Student: A lysine on one strand of the target, a DUF2577 domain-containing protein from Clostridia, meets acidic side chains on an 89-residue minibinder. What surrounds it?

The target sequence is: MSSSLGEVIKKMAVGANDANAPTSVLFGTVTSVEPLEITVEQKLKLTKEFLVLTKNVKDYTVDVTMDWSTEKTSLNANHNHTADVNSNISVSSDISPNDNNQKITNNVTGEIGVSVKQKDINLTHKHSINGTKSITVHNALKINDNVILIQQQGGNNFVVLDKF

The starting binder is: DPDEERKRVLMELAGELLRELAKMREEMPEKVKSPEARRELEEYLNKAEQAVDDMRAYIARGNYRMLSLALQVFVYYVRKFFRLFRRAQ

Predicted structure:
Amino acid sequence: MSSSLGEVIKKMAVGANDANAPTSVLFGTVTSVEPLEITVEQKLKLTKEFLVLTKNVKDYTVDVTMDWSTEKTSLNANHNHTADVNSNISVSSDISPNDNNQKITNNVTGEIGVSVKQKDINLTHKHSINGTKSITVHNALKINDNVILIQQQGGNNFVVLDKF
Amino acid sequence: DPDEERKRVLMELAGELLRELAKMREEMPEKVKSPEARRELEEYLNKAEQAVDDMRAYIARGNYRMLSLALQVFVYYVRKFFRLFRRAQ
């Protein structure tokens, strides 16, 4: 004989009862993200009404303290210089007269070479990363993620503990 | 075999749940005229029926812990159904 719906529910609950069952650990797979749906034991579908998400399965922001430097790098700097050059030239010649007292013409020619050098410029450097920085950890659930759930006894809530 | 008898009794009860949902599905449009409310009520019935299908699969496997969880999902959607059904009349 069929009973009213409430009586059938009570009979089903008694027949399914495991009165001393502790907190359950369950395994599920994300089968939808919007709306969120996790399939437990390959069939039972839990929507967000039944789910409590931990930080391990959400995007979250955390402050981190860092103390390191980047690898060495260098600047590329094109530039020009001007230079003023001063130089002195000394010329001597030695002419000895003879007995005839004739006019002597002395032509002297020469060349001056000039070199200008610049010192090396060192443009290598590092950058420091110090102090507290804020980062975002992208842990939100995606389709086909495998999750561990814990059922909270006495309620309809399943805690989504972590991915694995 | 006591376990096979338990499965048989539970499977018969799952059939009774489906019959009760069929009665609810037939009565609902007679009493609720709002198209928005009808759509929501129909969705709750669909989810309750899926939960019974899950129960039947777990009964067949002898997984009574998961049967109990699927029943909780069923009860949740039946309660949502009746709450809206009362308000929408």
């Amino acid at each position: 004989m069929s009973s009213s719906l409430g009586e059938v529910i009570k009979k089903m609950a008694v027949g399914a009862n495991d009165a001393n069952a502790p907190t359950s650990v369950l395994f599920g797979t994300v089968t939808s993200v919007e709306p969120l749906e996790i399939t437990v034991e390959q069939k039972l579908k839990l929507t967000k009404e039944f789910l409590v998400l931990t930080k391990n399965v959400k995007d979250y922001t955390v402050d981190v303290t860092m103390d390191w430097s980047t690898e060495k790098t260098s600047l590329n700097a094109n530039h020009n210089h001007t230079a003023d050059v001063n130089s002195n030239i000394s010329v001597s010649s030695d002419i000895s007269p003879n007995d005839n007292n004739q006019k002597i013409t002395n032509n002297v020619t020469g060349e001056i070479g000039v070199s200008v050098k610049q010192k090396d410029i060192n443009l290598t450097h590092k950058h420091s990363i110090n102090g507290t920085k804020s980062i975002t950890v992208h842990n939100a659930l995606k389709i086909n993620d495998n999750v561990i759930l814990i059922q909270q006894q006495g309620g309809n809530n399943f805690v989504v503990l972590d991915k694995f | 075999d006591p376990d096979e008898e338990r499965k048989r009794v539970l499977m018969e009860l799952a059939g009774e749940l489906l019959r009760e949902l069929a009665k609810m599905r037939e009565e609902m449009p007679e009493k609720v005229k709002s198209p928005e409310a009808r759509r929501e009520l129909e969705e709750y019935l669909n989810k309750a029926e899926q939960a019974v299908d899950d129960m039947r699969a777990y009964i067949a496997r002898g997984n009574y812990r998961m049967l109990s969880l699927a029943l909780q999902v069923f009860v949740y959607y039946v309660r949502k159904f009746f709450r809206l059904f009362r308000r929408a009349q």

Tutor: That lysine is K43, which forms salt bridges with D53 and D54 on the binder's second helix. The binder's first helix lies along the target's N-terminal helix, over L5, V8, M12 and G15. Its third helix touches that same helix and a hydrophobic patch of target residues L26, L44, F50 and F158. All these structures are predictions, and every change in binding is computed from them rather than measured.

Student: How does the candidate with E12G, Y64F and L71H fare?

Tutor: It is predicted to bind better than the start and becomes the running best. On the third helix, H71 keeps leucine's contacts with target M12 and A13 and adds I9. Position 64 only grazes target A16 with either ring, and position 12, on the first helix, has no stable contact before or after. Elsewhere, binder E20 gains packing against target S4, while binder F74 and V75 lose target L5 and I9, respectively. Histidine's added contact may help, but the mutations come together, so none can take the credit.

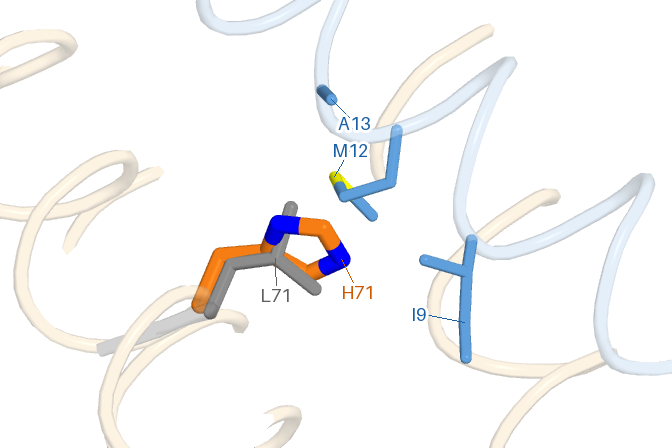
L71H is shown beside target I9, M12 and A13, with the old side chain gray, the new one orange and target residues blue. The close-ups each come from a single predicted structure, whose polar contacts are dashed; some don't hold up in repeat predictions, and the text doesn't count them.

Student: What does S68T do, on the third helix?

Tutor: It ranks about level with the running best and is not kept. Serine brushes target A16, whereas threonine hydrogen-bonds to its backbone. Meanwhile binder V73 loses contact with target L44, so the gain and loss may cancel.

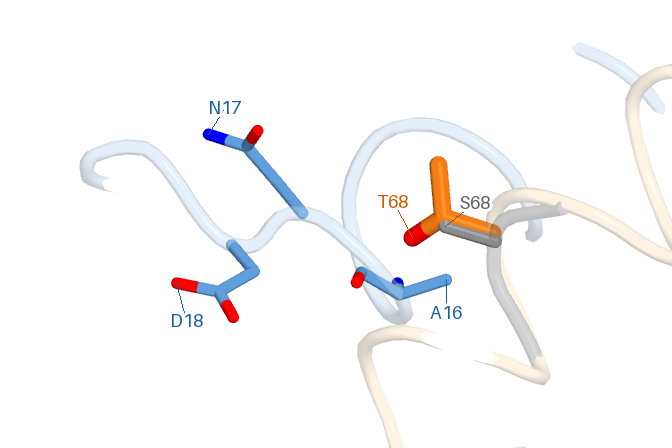
S68T is shown with target A16, N17 and D18.

Student: And reversing a charge on the first helix, with E20K?

Tutor: Predicted affinity is essentially unchanged, so E20 stays. Glutamate hydrogen-bonds to target S4, lysine bonds instead to S2 and the backbone of S3, and both rest against S4 and L5. Binder H71 gains a bond to the target's I9 backbone, and binder F82 loses target M1. Serine can donate or accept hydrogen bonds, which may be why either charge suits this spot.

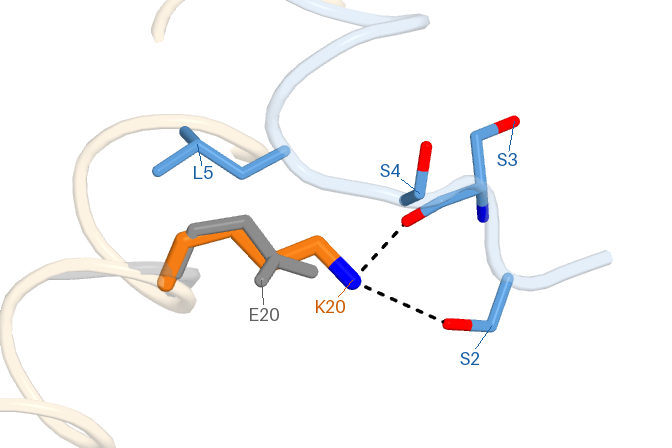
E20K appears beside target S2, S3, S4 and L5.

Student: What about R6K, E20F and R65E together?

Tutor: That candidate ranks worse and is dropped. In the running best, R6 on the first helix bonds to the backbone of target G15, E20 bonds to target S4, and R65 on the third helix skims target P22, T23 and S24. The mutant cannot be placed reliably on the target, so its contacts are unknown. Phenylalanine cannot make glutamate's hydrogen bond, but any of these mutations could be responsible.

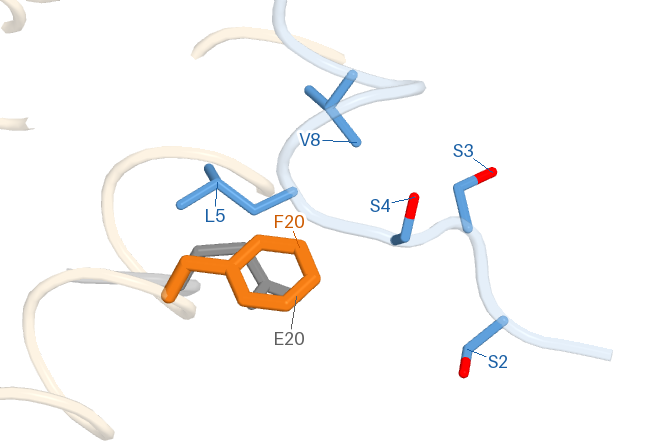
E20F is shown with target S2, S3, S4, L5 and V8.

Student: How does the combination of L10Y, F64L and R65E do?

Tutor: It comes out far behind in the prediction, and the running best stands. Beforehand, L10 on the first helix sits against target G15, while F64 and R65 make only glancing contacts. Again there is no trustworthy arrangement to inspect afterward. Tyrosine may be too bulky for the close approach to G15. R65E is also suspect, since it appears in both of these candidates, but neither isolates it.

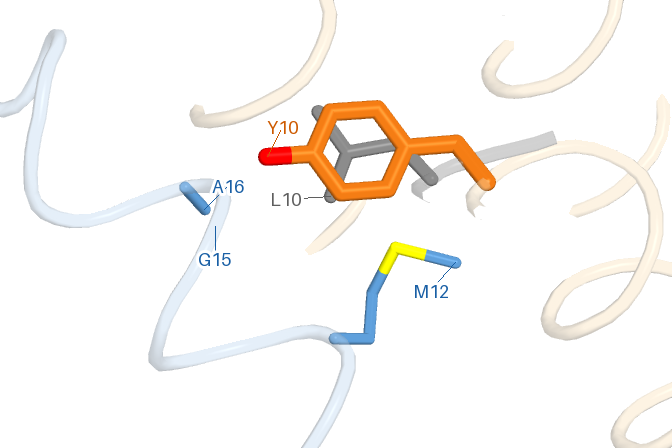
L10Y is shown near target M12, G15 and A16.

Student: What happens with V73I?

Tutor: Predicted affinity increases, making this the running best. Both side chains reach from the third helix to target L44 and F50. With the partners unchanged, a reasonable inference is that isoleucine's extra carbon fills this hydrophobic space more fully.

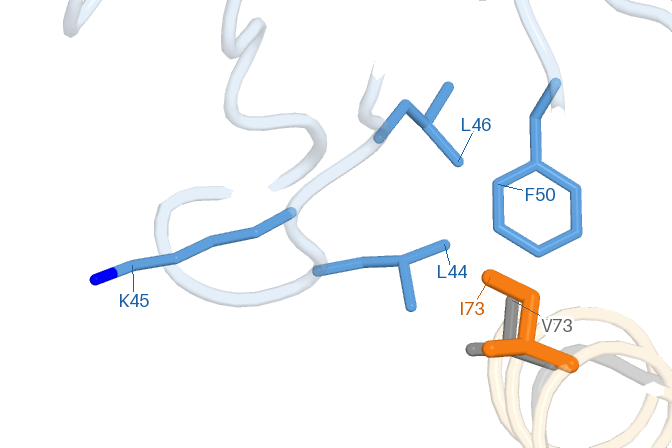
V73I appears with target L44, K45, L46 and F50.

Student: And R6L?

Tutor: It is predicted to bind worse, so R6 stays. Arginine here hydrogen-bonds to the backbone of target G15 and N17, whereas leucine makes no lasting contact. Backbone carbonyls near the end of a helix are often free to accept hydrogen bonds, which probably suits a long donor like arginine. Leucine is shorter and has no donor on its side chain.

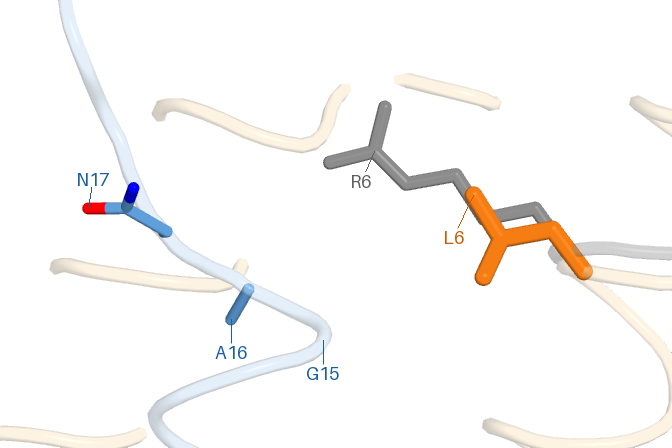
R6L is shown beside target G15, A16 and N17.

Student: What does L67V do, on the third helix?

Tutor: It ranks better and is carried forward. Leucine touches target M12 and A16, while valine keeps only A16. Binder S68 now settles against A16 too, and binder Y76 reaches target N156, though binder L69 loses target L26. The smaller side chain may let the helix seat more comfortably, even as it gives up a contact of its own.

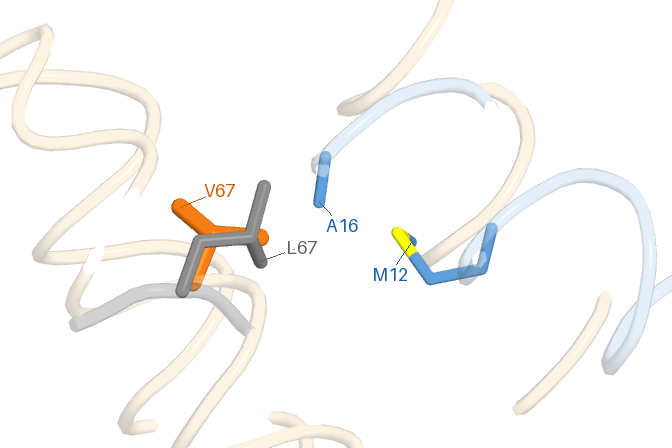
L67V is shown with target M12 and A16.

Student: How about R6Y with D54N?

Tutor: Predicted affinity decreases sharply, and neither is kept. Tyrosine lies against target G15 and still bonds to its backbone, but arginine's bond to N17 is gone. Asparagine still touches target K43 but has no charge for the salt bridge. Binder L13 also loses target V8, and binder V67 and T-adjacent packing at position 68 both let go of target A16, although binder M24 gains target L5. Weakening polar contacts on separate helices plausibly unsettles the interface, but each mutation's share is unknown.

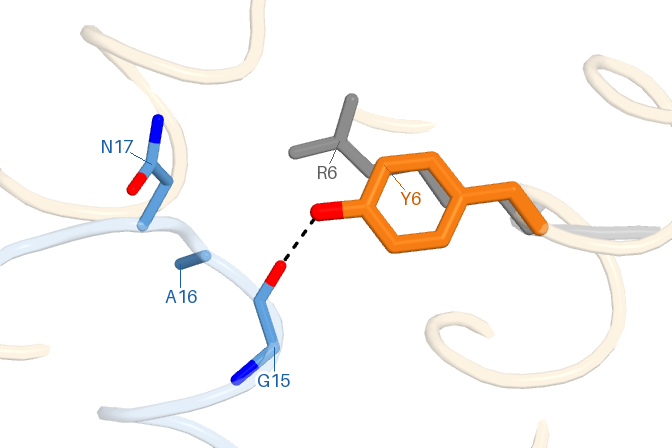
R6Y appears next to target G15, A16 and N17.

Student: What comes of S68T, L69I, Q72N and R83A, all on the third helix?

Tutor: This candidate comes out ahead in the prediction and becomes the running best. I69 keeps leucine's contacts with target L44 and F158 and adds L26 and Q151. T68 trades serine's packing against target A16 for a backbone hydrogen bond. N72 gives up glutamine's bond to target Q151 and just grazes N156, while position 83 has no stable contact either way. Binder L10 gains target A16 and binder V75 regains target I9, but binder Y76 loses N156. A better hydrophobic fit at 69 is plausible, especially as S68T alone is neutral in an earlier background, but it is not isolated.

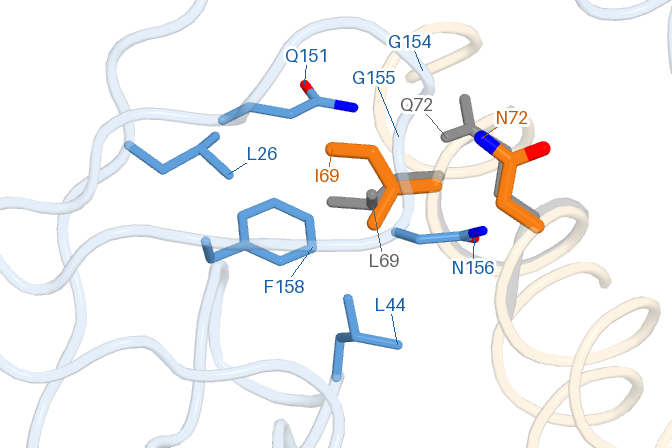
L69I and Q72N are shown among target L26, L44, Q151, N156 and F158.

Student: And A57T with Y58F, on the second helix?

Tutor: The pair is predicted to bind better, and both join the running best. Threonine touches target K43, as alanine does. Phenylalanine loses tyrosine's hydrogen bonds to the backbone of target V40, E41 and L44, yet stays against E41 and L44 and adds K43. Binder F74 regains target L5, while binder D54 loses L44. The ring may matter more than the hydroxyl, which must shed water to form those bonds, though threonine could also contribute.

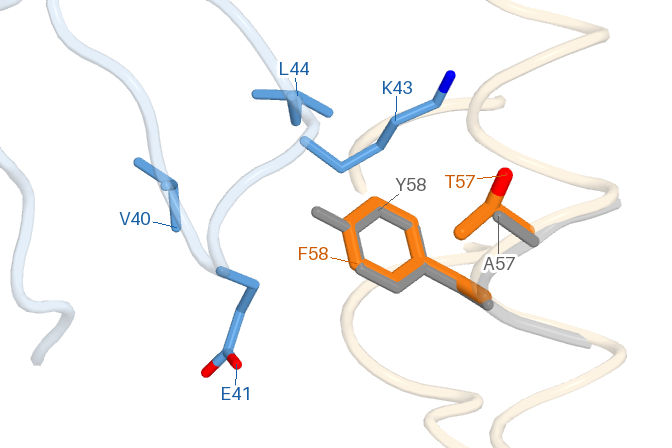
Y58F and A57T are shown with target V40, E41, K43 and L44.

Student: How do F64Y, R65M, N72T and R86N fare together?

Tutor: They rank about the same as the running best and are not adopted. R65 by now bonds to the backbone of target T23 and V25 and lies against T23, S24 and L26, whereas methionine keeps only L26. T72 makes firmer contact with target N156, position 64 still skims A16, and N86 loses a faint touch on target M1. Either arginine's bonds add little, or the other third-helix changes compensate.

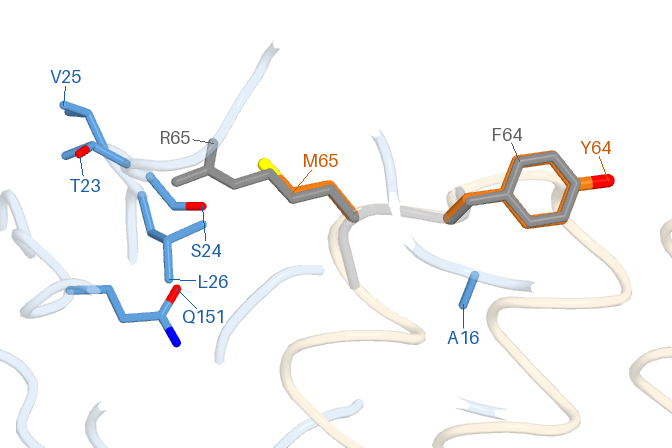
R65M and F64Y appear with target A16, T23, S24, V25, L26 and Q151.

Student: What about E26A?

Tutor: Predicted affinity holds steady, and E26 stays. Neither side chain at this first-helix position makes a stable contact with the target.

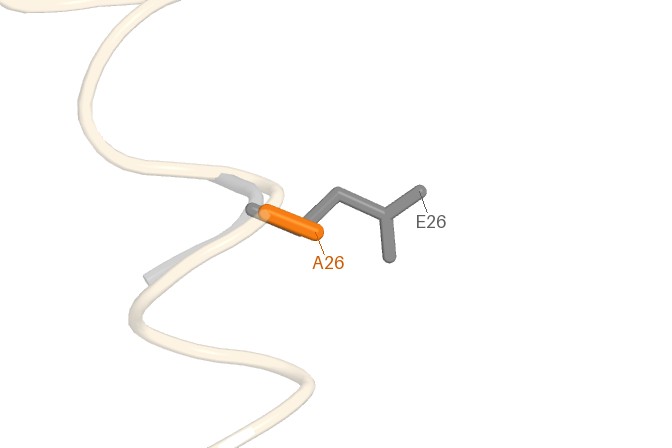
E26A is shown with no target residue close enough to draw.

Student: And N46R?

Tutor: It comes out level in the prediction and is left aside. Neither asparagine nor arginine engages the target from this spot on the second helix, so the added charge apparently finds no partner.

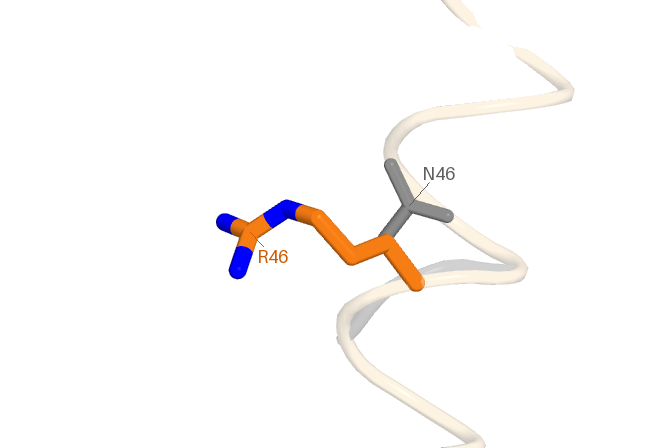
N46R is shown without any target residue in drawing range.

Student: What does D1S do?

Tutor: It is predicted to bind about equally well, so the running best is unchanged. This residue sits in the loop at the binder's N-terminus and has no persistent target contact in either form.

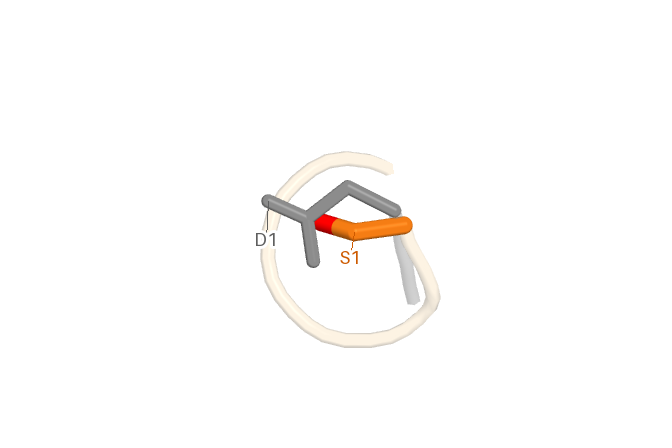
D1S appears with no target residue near enough to include.

Student: How does the candidate with L13V, D54Y, F74N and R86H compare?

Tutor: It ranks worse and is discarded. On the first helix, V13 keeps target K11 and M12 but loses V8. Y54 lies against target K43 and L44 without the salt bridge. On the third helix, N74 loses phenylalanine's contacts with target L5 and I9, and H86 no longer brushes M1. Binder I69 also loses target L44. Binder E16 gains a salt bridge to target K11, and binder L17 gains I9 and M12, but these apparently cannot offset the lost packing and charge pairing.

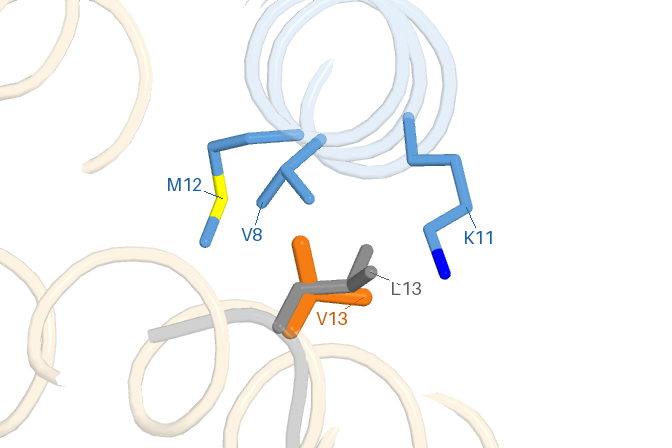
L13V is shown beside target V8, K11 and M12.

Student: What about A14G, E20G, D54Q and A70L?

Tutor: That candidate is predicted to bind far worse and is not kept. G20 loses the hydrogen bonds to target S2 and S4, only skimming M1 and L5. Q54 replaces the salt bridge to target K43 with a backbone bond. Position 14 still grazes target M12, and L70 presses on target L44, which alanine hardly reaches. Binder D53 also loses its salt bridge, binder F58 loses L44, and binder R61 loses its bond to the target's E41 backbone. The glycines may destabilize the first helix, and L70 may crowd its neighbors, but these causes cannot be separated.

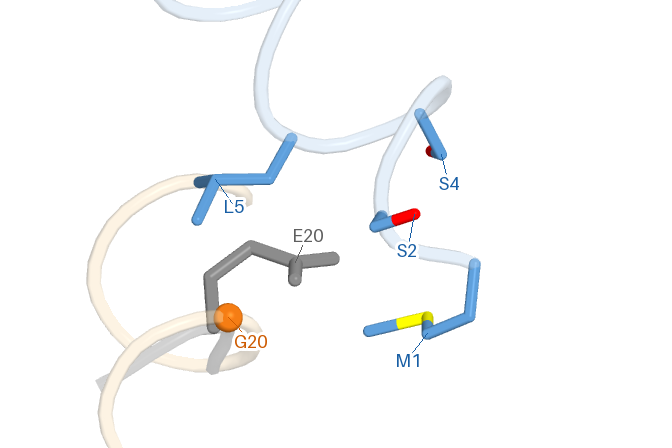
E20G is shown with target M1, S2, S4 and L5.

Student: Which design is best overall?

Tutor: The one that emerges from A57T and Y58F, also carrying E12G, Y64F, L67V, S68T, L69I, L71H, Q72N, V73I and R83A. It ranks far better than the start, and its interface is predicted with confidence.

Its sequence is: DPDEERKRVLMGLAGELLRELAKMREEMPEKVKSPEARRELEEYLNKAEQAVDDMRTFIARGNFRMVTIAHNIFVYYVRKFFALFRRAQ

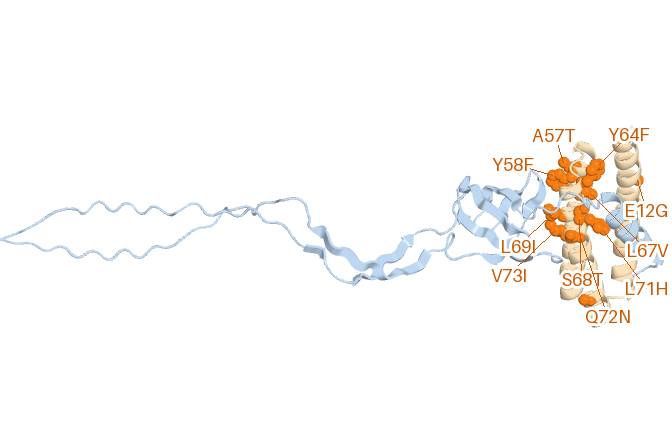
The whole final complex is shown with the target pale blue, the binder pale orange and side chains that differ from the start as orange spheres.

Student: So what does this target want from a binder?

Tutor: Along the target's N-terminal helix, the predictions favor hydrophobic binder residues L10, L13 and F74, a compact valine at 67, and arginine at 6 to reach the backbone of target G15 and N17. Histidine fits at 71, and position 20 accepts a long polar side chain of either charge. Over target L44, F50 and F158, they favor isoleucine at binder positions 69 and 73. Around target K43, they favor acidic D53 and D54 beside T57 and F58. The clearest evidence is for R6, V67 and I73, where single mutations isolate the effect.

The predictions argue against leucine at 6. Less certainly, because the mutations come in groups, they disfavor removing the charge at 54, glutamate at 65, a bulky ring at 10, a small polar residue at 74, and glycine at 14 or 20. Changes at binder positions 1, 26 and 46, away from the interface, offer no predicted gain.